# Designing a nanobody against ComFB

The target is the competence protein ComFB from Alicyclobacillus.

Target sequence: MLVNVTELLVRHAMSEMEWRRRLPCDCEQCRDDVMALALNQLSPRYVSTDRGEAYVKAQYMNSQLQMDIVRELAVSLQRVANNPRHTGS

Starting nanobody, numbered sequentially along the chain: EVQLVESGGGLVQAGDSLRLSCTASGRLSSNDLAAWFRQAPGKEREFVSVISLSDGRTDYADSVRGRFSISADSAKNTVYLQMNSLKPEDTAVYYCAVVQWSFSEDYGRPSITFHWGQGTQVTVSS

Co-folded model of the target and the binder:
Amino acid sequence: MLVNVTELLVRHAMSEMEWRRRLPCDCEQCRDDVMALALNQLSPRYVSTDRGEAYVKAQYMNSQLQMDIVRELAVSLQRVANNPRHTGS
Amino acid sequence: EVQLVESGGGLVQAGDSLRLSCTASGRLSSNDLAAWFRQAPGKEREFVSVISLSDGRTDYADSVRGRFSISADSAKNTVYLQMNSLKPEDTAVYYCAVVQWSFSEDYGRPSITFHWGQGTQVTVSS
């Protein structure tokens, strides 16, 4: 089974209530816009494994990936908050 | 429950230095990252800096790189932001945050939590 660990981690970060409250609306489009912006600035990390082994390996990935995700997600949240599609609809 | 208290903000002149502190009520070392964000009047909250509490690696927003330095002291449960060569554009409320990532080997479910402080005001006059 092929898993992109970077996308998995970003999706879990976006499910955290504190991040969601920083968006101007809690709609799927705003969340998808944030995820797209963040993921396009991050390197994919594909693993081929059983599901449990993928999570174990992801836990041992370096702290740089963790910091990159926090940084890019925060930047992307700011960009969507500044220019939400709902303002221009 | 982790509580974060920022301190060290104030009014300074352009070119001055200031050091912010963020003290955690729980054990700081139980978290993976600590970070600083800021929010200026009329603007969205923006990323400033992050440090890995496990290995000390750091990163910075381009607007502050070379002027600001993040550090942590696990013995004091405190994260610092050293701000040098301050500019009027650095005027903002500065927020400290801690981030915990956790992965259960047996369950395969990642979790992430954020805890935020209430912020400290930094004002840089020209």

Every structure and effect here comes from a prediction model, with no binding measured.

## CDR3 and its CDR2 neighbor

Problem: What does F103Y/E105A/I112V do to the starting design?

Solution: The predicted effect is positive, and this design becomes the current lead. Phe103 lies against the target's Leu9, whereas Tyr103 rests on its helical residues Lys57, Tyr60 and Met61. Ala105 grazes the target's Glu53, and Val112 keeps Ala13 but releases Glu16. A better-seated ring and less negative charge near Glu53 may both help.

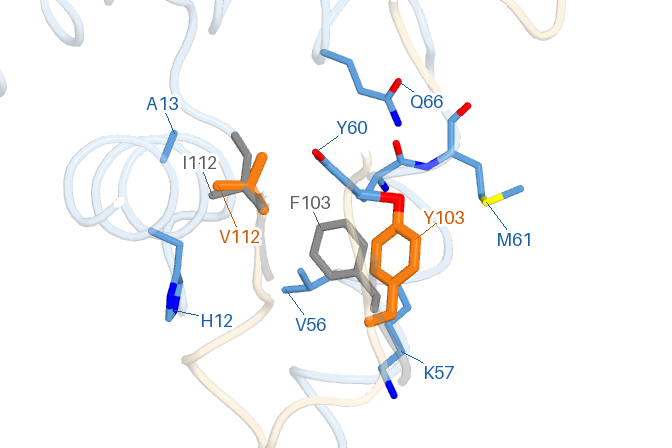
F103Y and I112V with the target's His12, Ala13, Lys57, Tyr60 and Met61; old side chains are gray, new ones orange and target residues blue. Dashes in these pictures mark polar contacts in a single prediction; a bond that most other predictions lack is treated as absent in the text.

Problem: How does the current lead respond to D59E/G108E/V112I?

Solution: The predicted effect is negative. Like Asp59, Glu59 forms a salt bridge with the target's Arg71 while sitting near the like-charged Asp68, and it also reaches Gln64 and Met67. Glu108 adds a backbone hydrogen bond to the target's His12, and Ile112 stays on Ala13. Binder Pro110 leaves the target's Leu8, but the contacts offer no clear explanation.

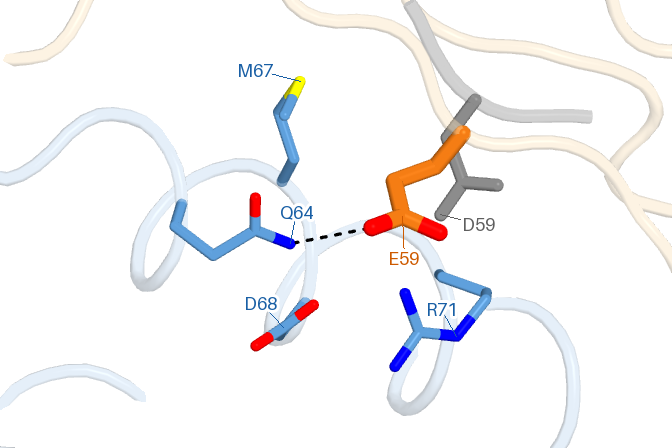
D59E with the target's Gln64, Met67, Asp68 and Arg71.

Problem: What follows from Y107S/P110Y in CDR3?

Solution: Here the predicted effect is negative. Neither residue at binder position 107 holds a steady contact. Pro110 nestles against the target's Leu8, Leu9 and His12, while Tyr110 retains only the backbone hydrogen bond to His12. Proline's compact, rigid ring may suit this helix surface better.

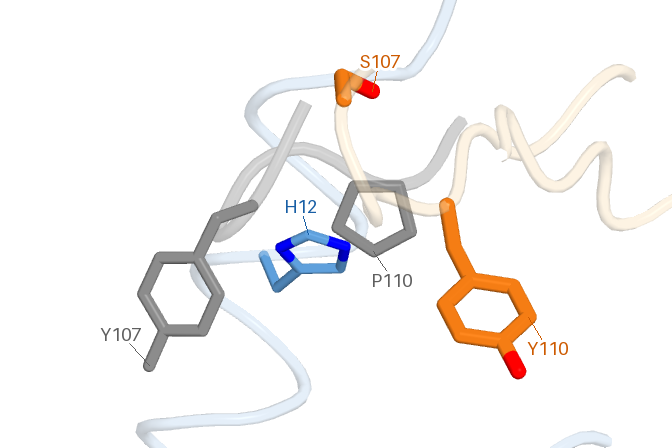
P110Y and Y107S with the target's His12, the old binder overlaid on the new pose.

Problem: What if W101E/Y103D exchanges two aromatic rings for acids?

Solution: The predicted effect is strongly negative, and the model finds no reliable binding arrangement. In the current lead, Trp101 covers the target's Leu9, Gln66 and Ile69, and Tyr103 covers Lys57, Tyr60 and Met61. Small charged groups are probably poor substitutes on such largely nonpolar surfaces.

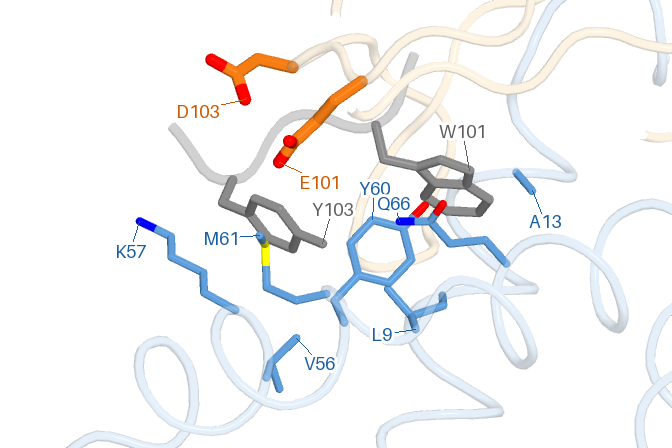
W101E and Y103D overlaid on the earlier pose, with the target's Leu9, Lys57, Tyr60, Met61 and Gln66.

## CDR1, CDR2 and the base of CDR3

Problem: How does L33Y/S52N fare in CDR1 and CDR2?

Solution: Its predicted effect is sharply negative, with no dependable placement on the target. Leu33 normally fits against the target's Gln66 and Met67, and Ser52 brushes Ser63 and Met67. Both replacements are larger, so crowding against this helix is a plausible cause.

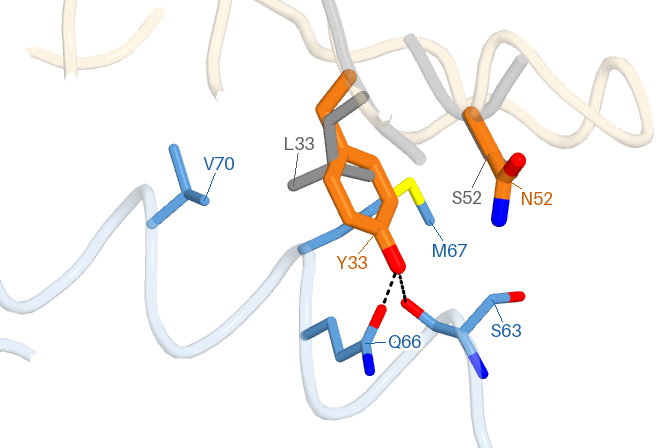
L33Y and S52N with the target's Ser63, Gln66, Met67 and Val70.

Problem: What happens with R109Y/F114R?

Solution: A strongly negative effect is predicted, and the complex becomes too uncertain to read. Arg109 only skims the target's His12 in the current lead, whereas Phe114 leans on Trp19. Trading that aromatic contact for a charge may be costly, although Tyr109 could also be responsible.

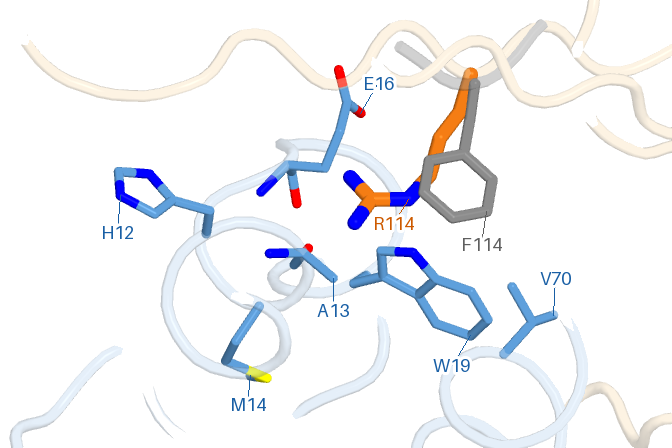
F114R overlaid on the earlier pose, with the target's Ala13, Glu16 and Trp19.

Problem: What does V99I/Q100K do at the start of CDR3?

Solution: The predicted effect is positive, so both changes enter the current lead. Val99 has no steady partner, but the longer Ile99 reaches the target's Val70. Position 100 makes no lasting contact as either residue. Elsewhere, binder Tyr107 settles on the target's Thr49 and Val56 and forms a backbone hydrogen bond with Tyr60, while Pro110 loses its bond to His12. The gain may reflect added nonpolar contact, a reseated loop, or both.

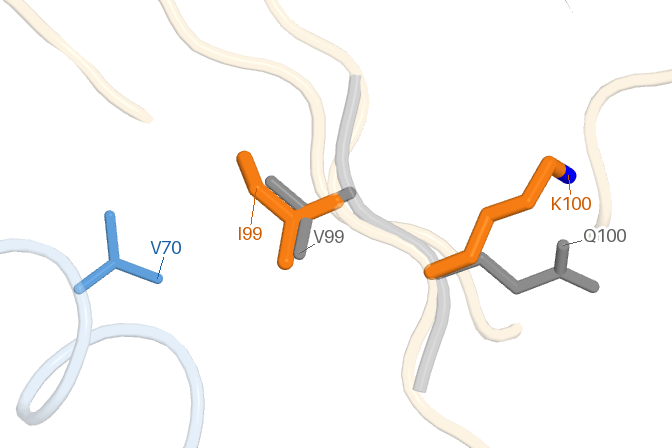
V99I and Q100K with the target's Val70.

Problem: Where does V50T/T58S/P110S take the design?

Solution: The predicted effect is heavily negative. Positions 50 and 58 keep their contacts with the target's Met67. Ser110 gains a backbone hydrogen bond to His12 but gives up proline's fit against the target's Leu9, His12 and Tyr60. Binder Tyr107 also loses Thr49 and its bond to Tyr60, suggesting that proline helps shape the loop.

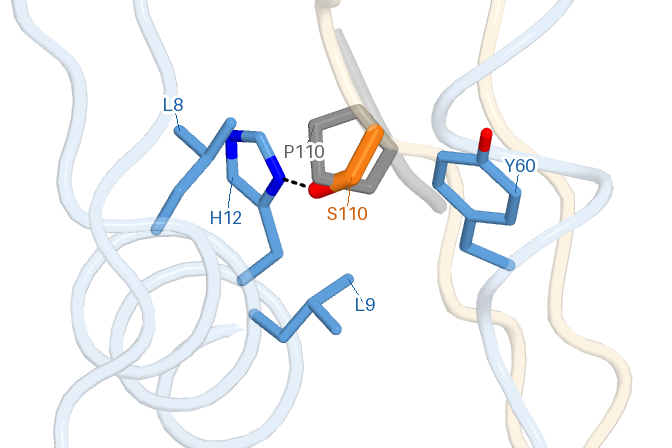
P110S with the target's Leu8, Leu9, His12 and Tyr60.

## The middle of CDR3

Problem: What is the effect of S104L/Y107H?

Solution: The predicted effect is neutral, and the current lead stays. Ser104 grazes the target's Glu53, while Leu104 has no steady partner. His107 drops the tyrosine's contacts with the target's Thr49, Glu53, Val56 and Tyr60, and binder Ile99 leaves Val70. Those contacts appear to be dispensable.

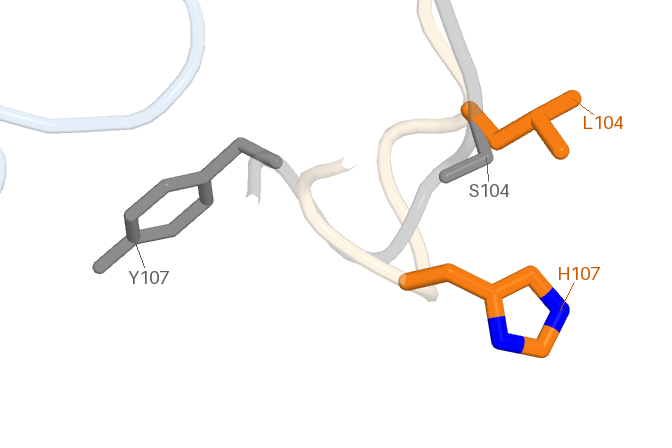
Y107H and S104L, the old binder overlaid on the new pose, with no target residue near enough to draw.

Problem: How does Y103P/Y107S/V112F compare with the current lead?

Solution: It has a negative predicted effect. Tyr103 spans the target's Val56, Lys57, Tyr60 and Met61, of which Pro103 keeps only Met61. Ser107 makes no lasting contact, and Phe112 trades the target's Glu16 for Ile69. Binder Trp101 moves from Ile69 toward Tyr60 and Met61, apparently without making up for the missing tyrosine at 103.

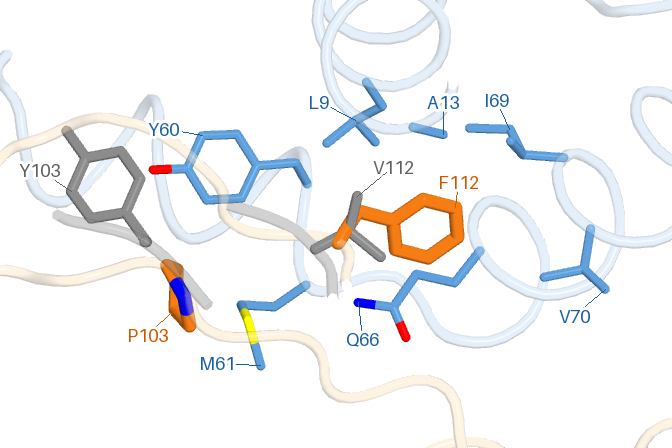
Y103P and V112F with the target's Ala13, Tyr60, Met61 and Ile69.

Problem: What comes of W101R/Y107W?

Solution: The predicted effect is negative. Arg101 forms hydrogen bonds to the target's Ser63 and Gln66 and touches Met61, but abandons Leu9 and Ile69. Trp107 keeps only the target's Thr49, and binder Val112 lifts off Ala13. New polar bonds seem not to repay the loss of tryptophan's broad nonpolar face.

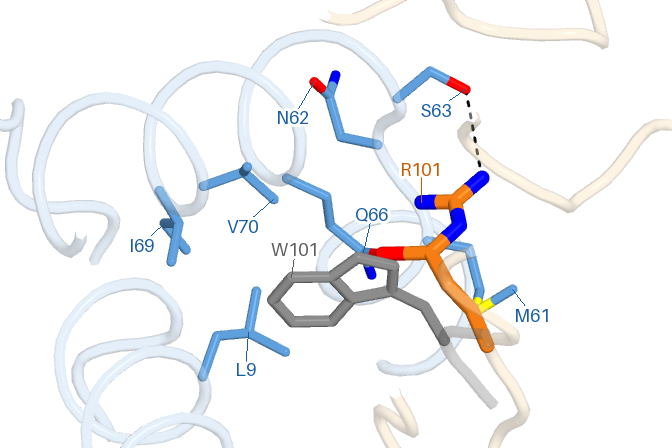
W101R with the target's Leu9, Met61, Ser63, Gln66 and Ile69.

Problem: And what of Y107F/V112R?

Solution: The predicted effect is severely negative, leaving no trustworthy model of the complex. Phe107 removes only a hydroxyl, at a position where histidine is tolerated. Arg112 is the likelier cause, since it puts a long, charged side chain where valine sits against the target's Ala13 and Glu16.

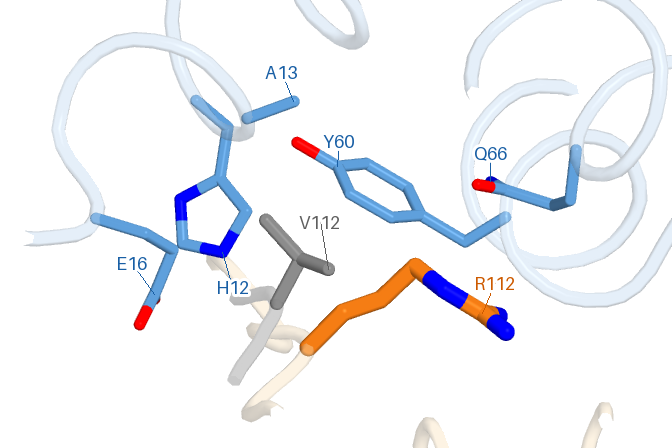
V112R with the target's His12, Ala13 and Glu16.

Problem: What does P110V/V112Y do along the target's first helix?

Solution: The prediction shows a negative effect. Val110 keeps the target's Leu9 and Tyr60, and meets His12 through a backbone hydrogen bond in place of proline's snug contact. Tyr112 holds Ala13 but loses Glu16. Binder Tyr107 also loses much of its hold on the target, so the loop may be sitting differently.

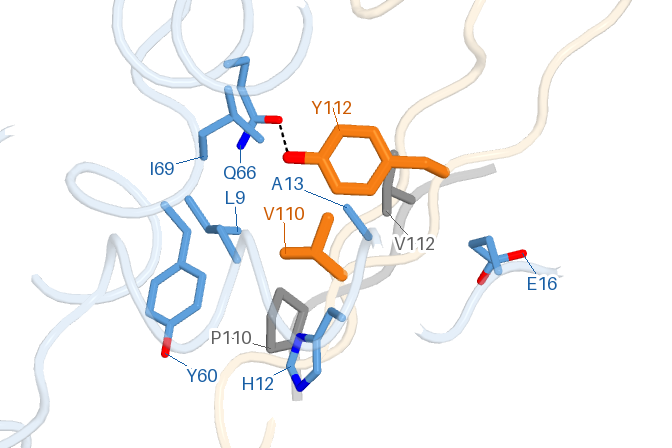
P110V and V112Y with the target's Leu9, His12, Ala13, Glu16 and Tyr60.

Problem: What happens when W101M/Y103Q puts flexible side chains in place of rings?

Solution: A large negative effect is predicted. Met101 retains the target's Gln66 but misses Leu9 and Ile69, and Gln103 has no steady partner where tyrosine spans Val56, Lys57, Tyr60 and Met61. Binder Pro110 also leaves the target's Tyr60. The two rings probably anchor the loop.

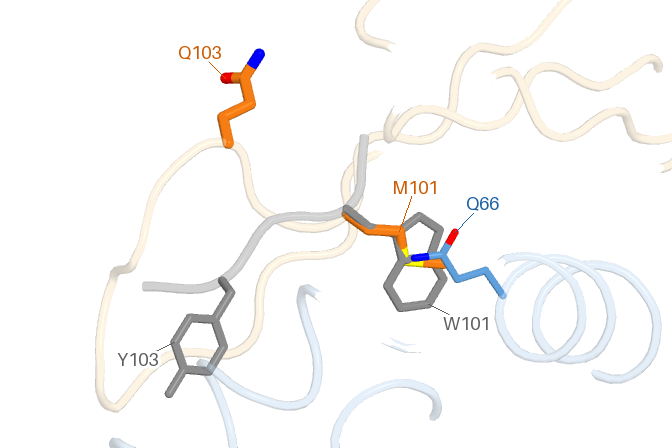
Y103Q and W101M with the target's Gln66, the old binder overlaid on the new pose.

## Around the second target helix and the flanks of CDR3

Problem: How does the design take R57E/I99A?

Solution: The predicted effect is negative. Binder Arg57 donates a hydrogen bond to the target's Gln64 and lies along Met67, whereas Glu57 only brushes Ser63 and Met67. Ala99 scarcely reaches the target's Val70. The nanobody shifts, and its framework Glu44 gains a salt bridge with the target's Arg79, evidently too little to compensate.

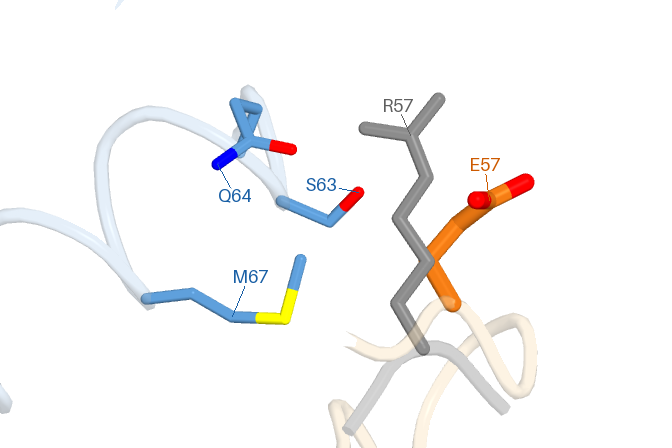
R57E with the target's Ser63, Gln64 and Met67.

Problem: What does L33I/Y103F do, with one isomer swap and one hydroxyl removed?

Solution: Its predicted effect is strongly negative. Ile33 keeps the target's Gln66 and Met67. Phe103 touches the target's Ala58 and Met61 but loses Val56, Lys57 and Tyr60, and binder Pro110 also parts from Tyr60. The hydroxyl may help position the ring, though altered branching at 33 could contribute.

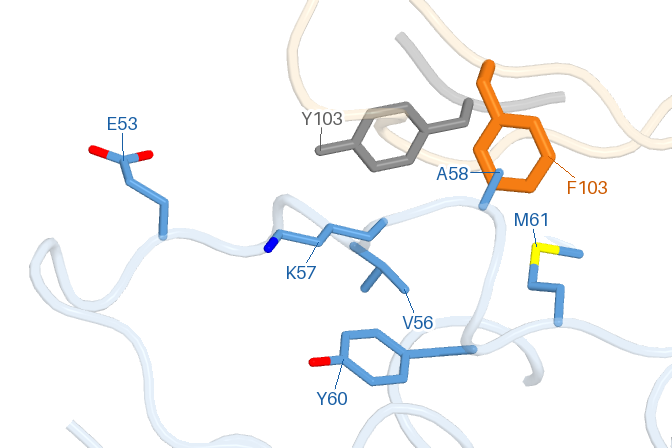
Y103F with the target's Val56, Lys57, Ala58, Tyr60 and Met61.

Problem: How does D59E/Y103H turn out?

Solution: The predicted effect comes out negative. Glu59 reproduces aspartate's salt bridge to the target's Arg71 and its closeness to Asp68. His103 keeps only Lys57 from tyrosine's patch on the target, so the smaller, more polar ring is the more likely cause.

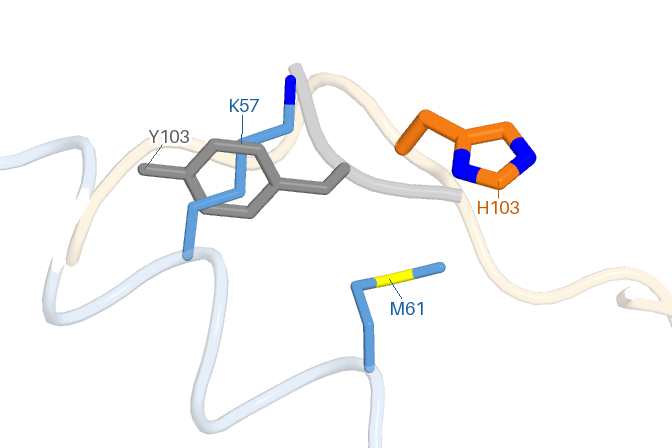
Y103H with the target's Lys57 and Met61, the old binder overlaid on the new pose.

Problem: What if Y107E/R109E brings two acids into CDR3?

Solution: The predicted effect is positive, and this becomes the current lead. Glu107 sheds all of tyrosine's contacts, and Glu109 grazes the target's His12, where Arg109 has no steady partner. Binder Pro110 regains its backbone hydrogen bond to His12, and Val112 now leans on that histidine too. Binder Trp101 trades the target's Ile69 for Met61, and Ile99 leaves Val70. The benefit may be indirect, through better seating around His12.

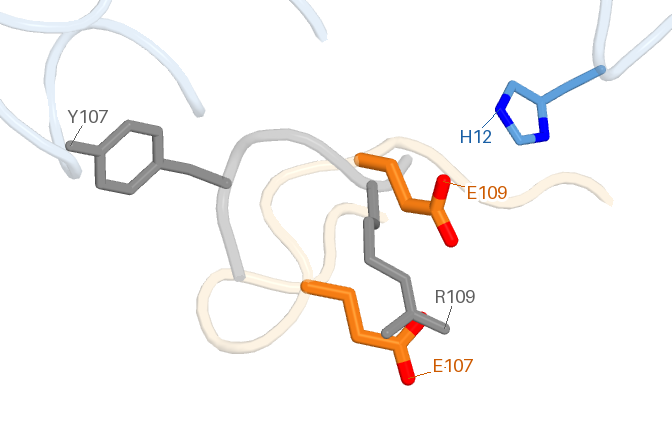
Y107E and R109E with the target's His12, the old binder overlaid on the new pose.

Problem: What results from S102V/F114H?

Solution: A negative effect is predicted. Position 102 skims the target's Met61 either way. Phe114 rests on the target's Glu16 and Met17, with a backbone hydrogen bond to Glu16. His114 still touches Glu16 but loses that bond and Met17, instead contacting and hydrogen bonding to Trp19. A nonpolar ring may suit this site better.

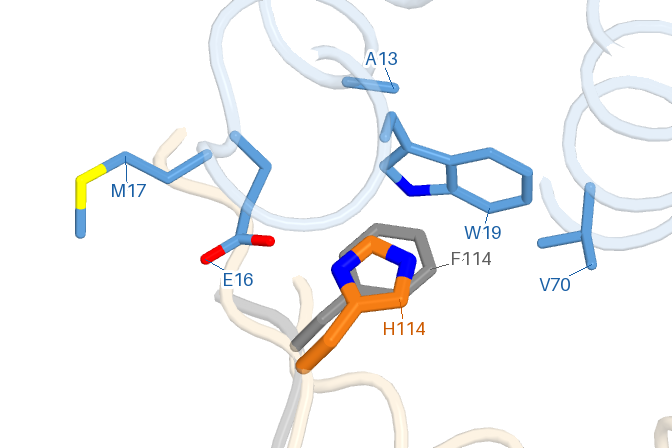
F114H with the target's Glu16, Met17 and Trp19.

## What ComFB wants from a binder

The best design carries V99I/Q100K/F103Y/E105A/Y107E/R109E/I112V. Its predicted improvement over the start is large, and its modelled interface is moderately confident.

Final sequence: EVQLVESGGGLVQAGDSLRLSCTASGRLSSNDLAAWFRQAPGKEREFVSVISLSDGRTDYADSVRGRFSISADSAKNTVYLQMNSLKPEDTAVYYCAVIKWSYSADEGEPSVTFHWGQGTQVTVSS

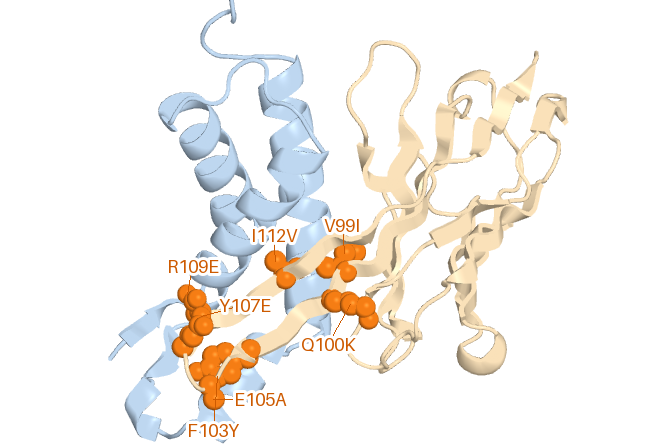
The whole final complex, with the target pale blue, the binder pale orange and side chains that differ from the start as orange spheres.

The predictions favor a CDR3 that lays rings across the target's helices. Binder Trp101 covers the target's Leu9, Met61 and Gln66, Tyr103 covers Val56, Lys57 and Tyr60, and Pro110 fits against Leu8, Leu9, His12 and Tyr60. A small nonpolar Val112 suits the target's His12 and Ala13, and Phe114 suits Glu16 and Met17. Binder positions 107 and 109 accept acids and need little direct contact.

Outside CDR3, the favored designs keep binder Leu33 and Val50 against the target's Met67, Arg57 bonded to Gln64, and Asp59 paired with Arg71. Framework Phe37 and Phe47 rest farther along the same target helix.

The predictions argue against replacing the rings at binder positions 101, 103, 110 and 114, enlarging 112 or crowding 33 and 52, and against trading close nonpolar contact for extra hydrogen bonds. Because every design combines changes, these preferences are inferred from recurring patterns, and none is established for a single residue.